The binder covers a surface of an AraC-like DNA-binding protein from Alphaproteobacteria where helices and their connecting loops present leucine, valine and threonine side chains among several acidic ones. It meets this surface with its first and third helices.

Target sequence: MFDTLSCRSATESSVHVPLAGEAMAAGAISLCSSESGASTARPRRPCAALPKWRLKRVVDHIEAHLGEPITLGDLAAAAKLTRMHFAAQFRVATGLRPHEYLLRRRIDEARRLLLDESLSIVEIALTVGFQTQAHFTTVFGRFVGETPSRWRRAQAAERKPIMAPRRGGERTEILSSCSLS

Starting binder: SYEEPLLPMVRAIQREMRKFRARGSMSKREKRRIVRRMIRRFAPRGISRKTIRRILRHFFRRFARDNARRARSQQ

Computed backbone of the complex, before any changes:
Amino acid sequence: MFDTLSCRSATESSVHVPLAGEAMAAGAISLCSSESGASTARPRRPCAALPKWRLKRVVDHIEAHLGEPITLGDLAAAAKLTRMHFAAQFRVATGLRPHEYLLRRRIDEARRLLLDESLSIVEIALTVGFQTQAHFTTVFGRFVGETPSRWRRAQAAERKPIMAPRRGGERTEILSSCSLS
Amino acid sequence: SYEEPLLPMVRAIQREMRKFRARGSMSKREKRRIVRRMIRRFAPRGISRKTIRRILRHFFRRFARDNARRARSQQ
Repeated sequence: MFDTLSCRSATESSVHVPLAGEAMAAGAISLCSSESGASTARPRRPCAALPKWRLKRVVDHIEAHLGEPITLGDLAAAAKLTRMHFAAQFRVATGLRPHEYLLRRRIDEARRLLLDESLSIVEIALTVGFQTQAHFTTVFGRFVGETPSRWRRAQAAERKPIMAPRRGGERTEILSSCSLS
Repeated sequence: SYEEPLLPMVRAIQREMRKFRARGSMSKREKRRIVRRMIRRFAPRGISRKTIRRILRHFFRRFARDNARRARSQQ
């Protein structure tokens, strides 16, 4: 669109790479990148951290809508802030951009679901808010370091000690208690 | 493909869960009603009743977990 290099000038060596979840919401120059300095005579304008009550509203919205489309605008509205102010303050408060936080939450929930071997990978992907299994697998690998299928298999192997006292087919009753969190 | 009916079903389930969020609880009868509704709507589109029940069980568990989290943060 028109968003590329709109904040040119050599002095703005900030990244211009839009994030996936923020690409359509990035209508302004990142305000955090322009105001961090304190080397001038004028006082700097540091980004304030999102207050706890606003953060709670955002977290509650994310949890209520985790598997649904969520835009930067949705989260900013939940925080009762503009998109620019929200994104900056959220990053100060959490260390993550809003989209990165959302993806992490979706992957965390996916890992809980992967422990249920009766759910297929595609069922999990769609349940936690990805549009396709392929996209889910890519993001899961980025956050976790391996594919969902391999991670699931590794978790199952960790829960089954190598003992052959009986038949390994009756190992279910103990496994549920281990995932109590 | 199999993904096509699955996503609309997940959306419908999420809409049902939101109806109970303020109350923070769901009776066994209400859960059964949701299960029957999802089976009626989505089994003809190729999602087995077993799969529908498994996915709903996850949503009911997540609903309970999130309500407990919210209740704790209110204290």

All structures and binding effects described here are computed, and only experiments could confirm them. Each variant carries mutations in the binder and is compared with its parent, the incumbent, which is the best design so far.

## Variant 1: E3M/H58M

According to the prediction, E3M/H58M makes the binder worse at holding the target. M3 in helix 1 keeps the glutamate's contacts with target V122 and L126 and adds Q131 and T132. M58 in helix 3 reaches beyond target L113 to L119 and T127. However, binder L6, V10 and R62 lose packing, which may outweigh these gains.

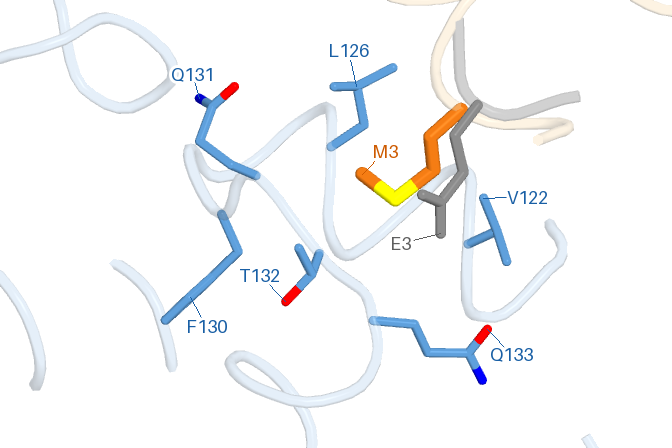
E3M, with the old side chain gray, the new one orange, and target residues including V122, L126, Q131 and T132 blue. In every panel, a dashed line is a polar contact in that particular model; the text goes by what most predictions agree on, which may be fewer bonds.

## Variant 2: I55S/R69K

With I55S/R69K, the binder is predicted to underperform the incumbent. In helix 3, the small serine gives up isoleucine's packing against target E123. K69 loses the arginine's salt bridge to target D60 and sits near the like-charged target R105. Either mutation could be responsible.

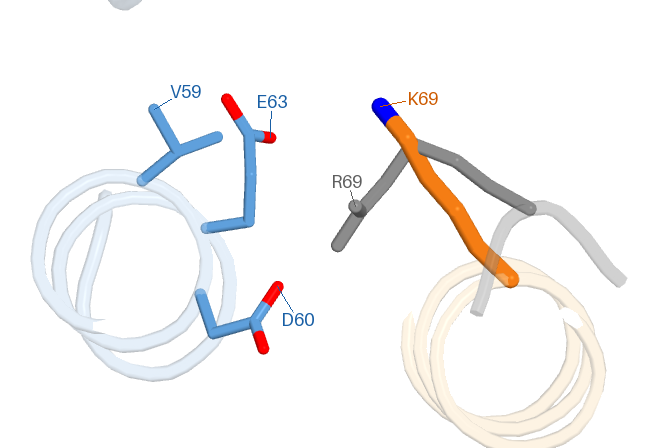
R69K beside target V59, D60 and E63.

## Variant 3: K19A/R54N

The model suggests that K19A/R54N leaves affinity higher than before, and both mutations are kept. In helix 3, R54 rests against target S118 and hydrogen-bonds to its backbone, whereas the shorter N54 bonds to the serine side chain. Binder position 19, in helix 1, makes no lasting contact in either form, though alanine may stabilize the helix.

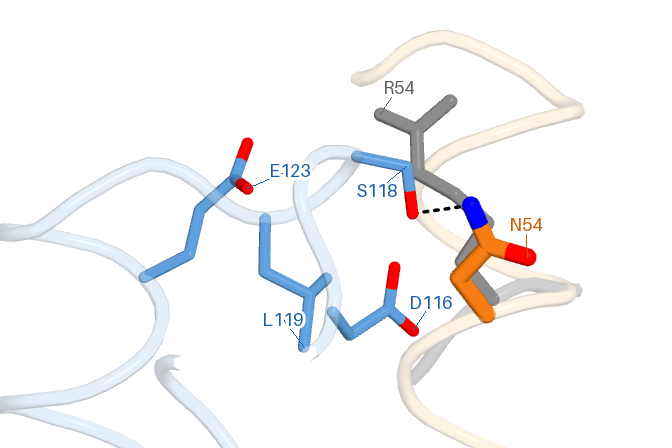
R54N with target D116, S118, L119 and E123.

## Variant 4: Q14N

Q14N is predicted to improve the binder's hold and joins the incumbent. Both amides reach from helix 1 to hydrogen-bond with the backbone of target G67 and lie against E68. Elsewhere, binder R62 moves away from both a salt bridge with target E63 and the like charge of target R105, while binder R11 loses a hydrogen bond. The shorter amide may fit the loop better, but the contacts give no clear explanation.

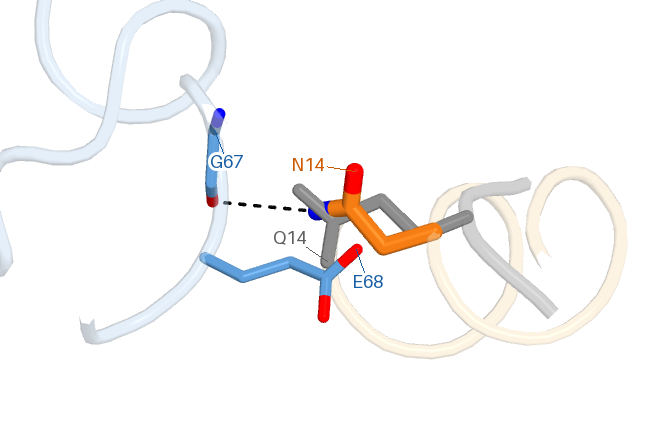
Q14N beside target G67 and E68.

## Variant 5: R65H/Q74L

In the calculation, R65H/Q74L falls short of the incumbent. R65 forms a salt bridge with target E109 and lies against target R112, while Q74 touches target K56. Neither replacement keeps a stable contact, so this end of helix 3 probably loses some grip.

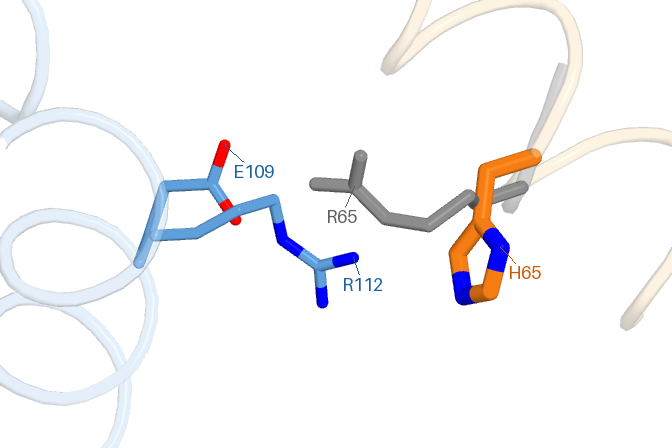
R65H with target E109 and R112.

## Variant 6: R18Y

The model puts affinity far lower after R18Y. Helix 1 trades a salt bridge with target E68 for tyrosine packing against target A64. The binder also shifts, breaking N14's hydrogen bond and parting V10 from target L126. This single mutation suggests that the charge pair helps to position the helix.

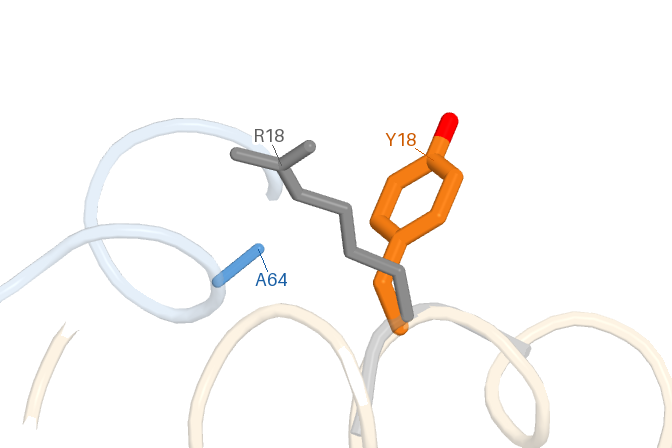
R18Y near target A64, with the old binder laid onto the new pose.

## Variant 7: H58Q/D66T

By the prediction, H58Q/D66T makes the binder much worse at holding the target. Q58 preserves histidine's contact with target L113 and hydrogen bond to D116, and adds L119. T66 touches target A64, replacing an aspartate near the like-charged target D60. These changes look harmless, and although binder V10 and R62 lose some packing, the size of the drop is unexplained.

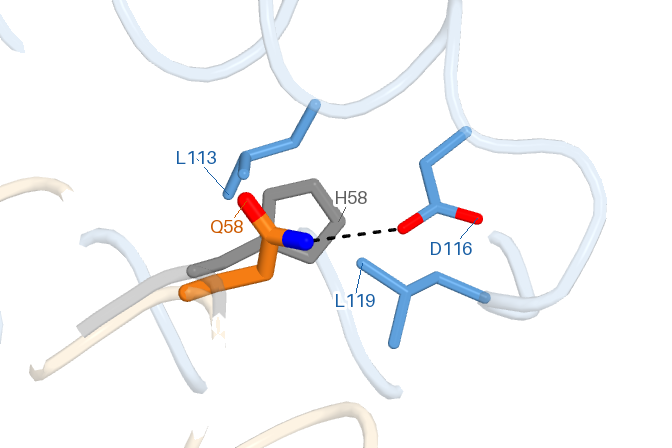
H58Q among target L113, D116 and L119.

## Variant 8: V10W/R57N

As modelled, V10W/R57N greatly underperforms the incumbent. In the parent, V10 sits against target L126 and T127, and R57 pairs with target D116. The variant cannot be placed reliably, so its contacts are unknown. Crowding by tryptophan and loss of the charge pair are both plausible causes.

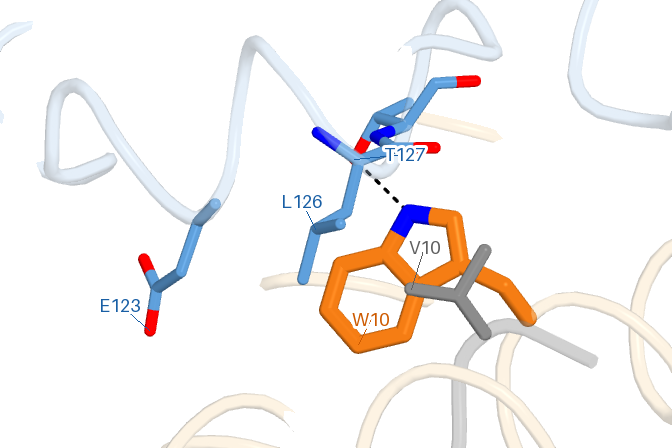
V10W with target E123, L126 and T127.

## Variant 9: R21M/D66N

The model suggests that R21M/D66N leaves affinity about where it was, so the incumbent stays. M21 still touches target A64 but lacks arginine's hydrogen bond to target H65. N66 removes the negative charge near target D60 and bonds to the backbone of target E63. A loss and a gain may cancel.

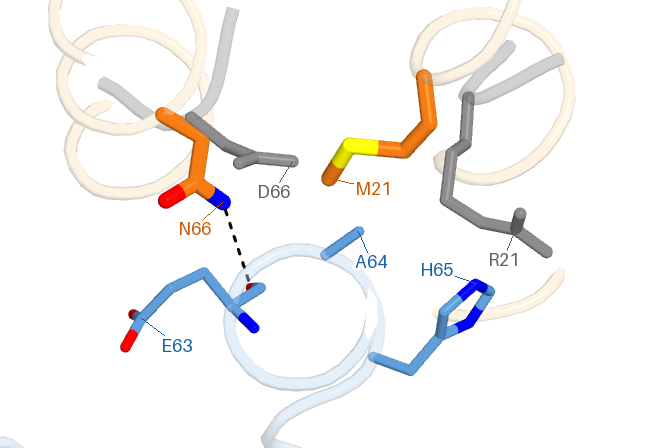
R21M and D66N with target E63, A64 and H65.

## Variant 10: E3W/R65N

E3W/R65N is predicted to weaken the binder's hold sharply. Where E3 packs against target V122, the bulky W3 only grazes V122 and L126. The short, neutral N65 loses the salt bridge to target E109, as H65 did, although neither variant isolates that loss.

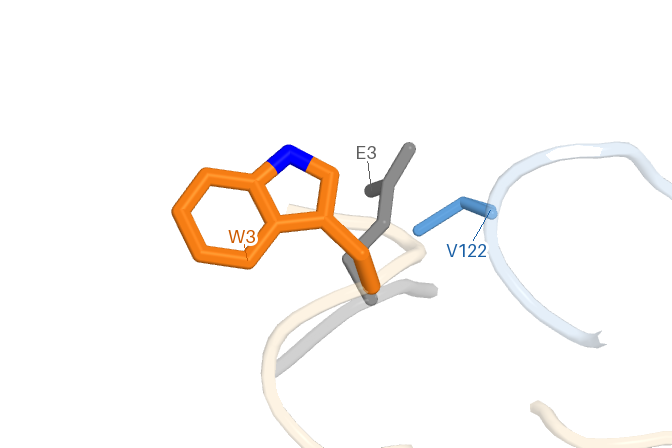
E3W beside target V122.

## Variant 11: N14L/R69M

With N14L/R69M, computed performance falls far below the incumbent's. L14 lies against target G67 and E68, but its side chain cannot make asparagine's hydrogen bond to the loop backbone. M69 gives up the salt bridge to target D60. Either lost polar interaction could contribute.

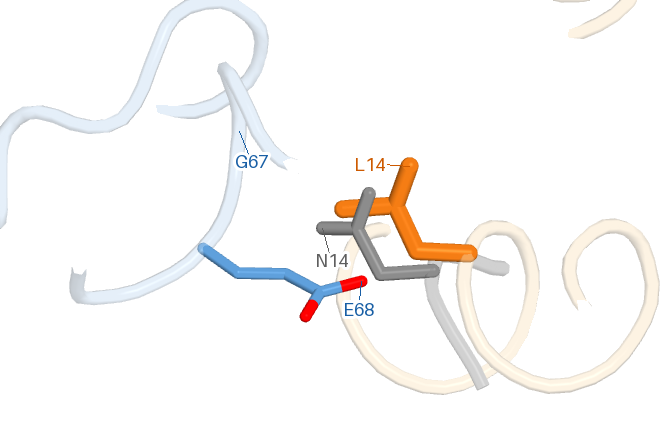
N14L beside target G67 and E68.

## Variant 12: T51S/D66V

Modelled affinity rises with T51S/D66V, and both helix 3 mutations carry forward. S51 hydrogen-bonds to target E123, which threonine merely touched. V66 removes the charge near target D60 and packs against E63, while binder R62 gains salt bridges to target E63 and E109.

Charge removal alone is an incomplete explanation, since the variants carrying T66 and N66 did not improve. Binder R69 also loses its bridge to target D60 here, which suggests that this pair is dispensable.

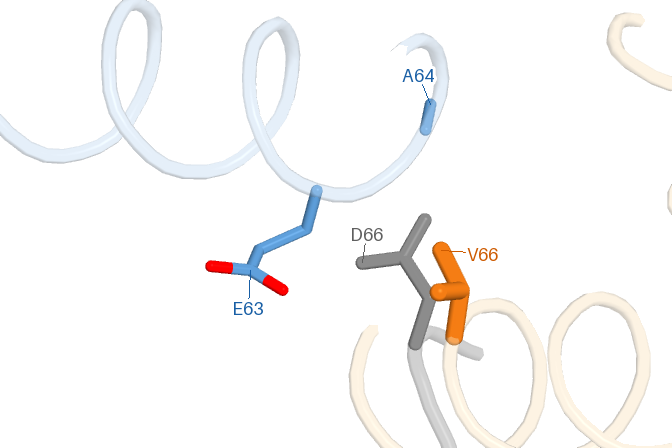
D66V with target E63 and A64.

## Variant 13: E3L/R62N

According to the prediction, E3L/R62N leaves the binder far less able to hold the target. L3 keeps contact with target V122 but loses the hydrogen bond to the Q133 backbone. R62 spans target E63, L66 and E109, pairing with both acids, whereas N62 scarcely reaches them. Both losses may matter.

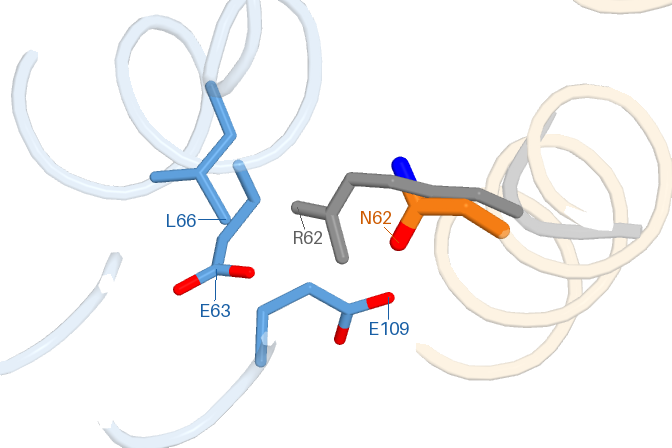
R62N with target E63, L66 and E109.

## Variant 14: P5V/H58Q

The binder with P5V/H58Q is predicted to outperform the incumbent and replaces it. Neither P5 nor V5 makes a lasting target contact, but removing proline may steady helix 1. Like histidine, Q58 touches target L113 and L119 and bonds to D116. Binder R62 exchanges contacts with target E63 and E109 for a hydrogen bond to the T127 backbone. H58Q also appears in variant 7, so the opposite outcomes probably reflect its partner mutations or the changed background.

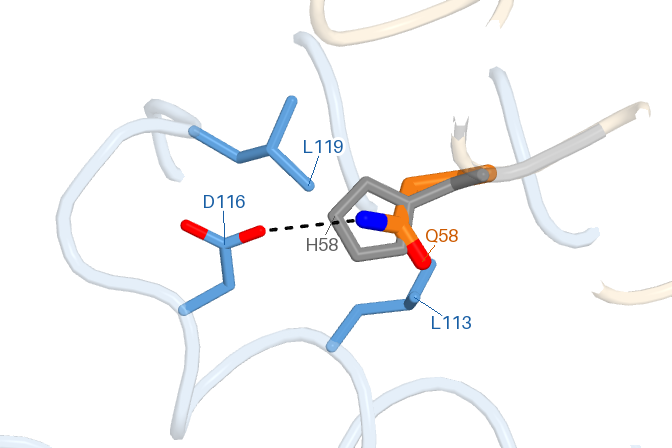
H58Q beside target L113, D116 and L119.

## Variant 15: R18Q/I55S

The model suggests that R18Q/I55S leaves affinity far lower than before. Neutral Q18 loses the salt bridge to target E68. S55 only brushes target L119 and E123, where isoleucine packed against E123, and binder Y2 loses that glutamate too. Both changes echo earlier setbacks at these positions.

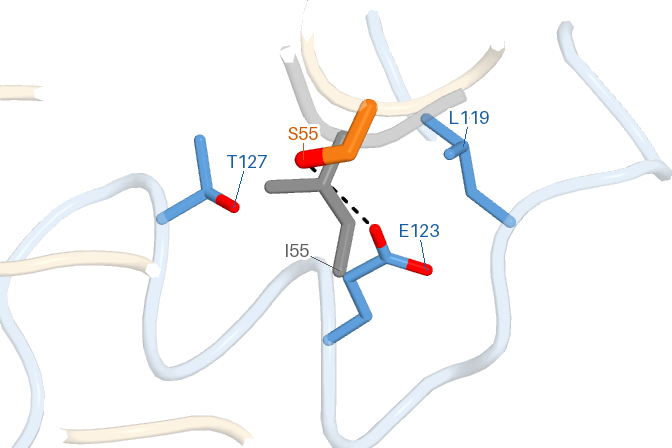
I55S with target L119, E123 and T127.

## The resulting design

The best design is variant 14, which carries P5V/Q14N/K19A/T51S/R54N/H58Q/D66V. It has a confidently modelled interface and is predicted to bind far better than the starting design.

Final binder: SYEEVLLPMVRAINREMRAFRARGSMSKREKRRIVRRMIRRFAPRGISRKSIRNILRQFFRRFARVNARRARSQQ

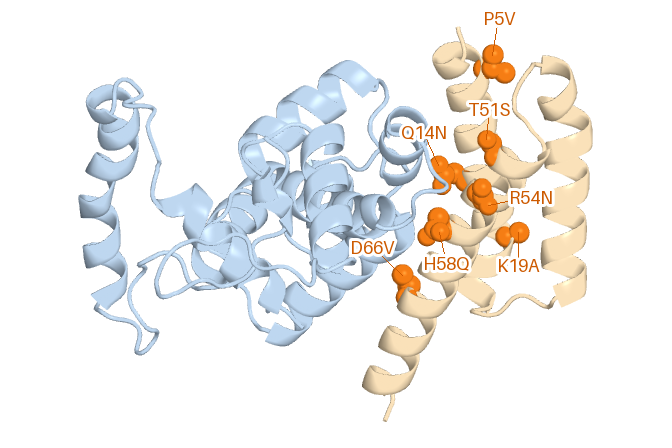
The final complex, with the target pale blue, the binder pale orange, and side chains that differ from the start as orange spheres.

On binder helix 1, the predictions favor aliphatic L6, L7 and V10 against target L126, with Y2 and E3 hydrogen-bonding to target E123 and Q133. The clearest preferences, supported by single mutations, are the short amide of N14 at the target G67 backbone and the positive charge of R18 at target E68.

On helix 3, where the evidence comes from paired mutations, they favor a small hydroxyl side chain at 51 and a hydrophobic one at 55, both beside target E123. The favored design also sets F59 and the long R62 against target T127, R57 and Q58 at target D116, R65 at target E109, and a small nonpolar V66 against target E63 and A64.

The predictions discourage tryptophan at binder positions 3 and 10, leucine at 14, serine at 55, and replacing the arginines at 18, 57, 62 and 65, though most of these changes were tested only alongside another.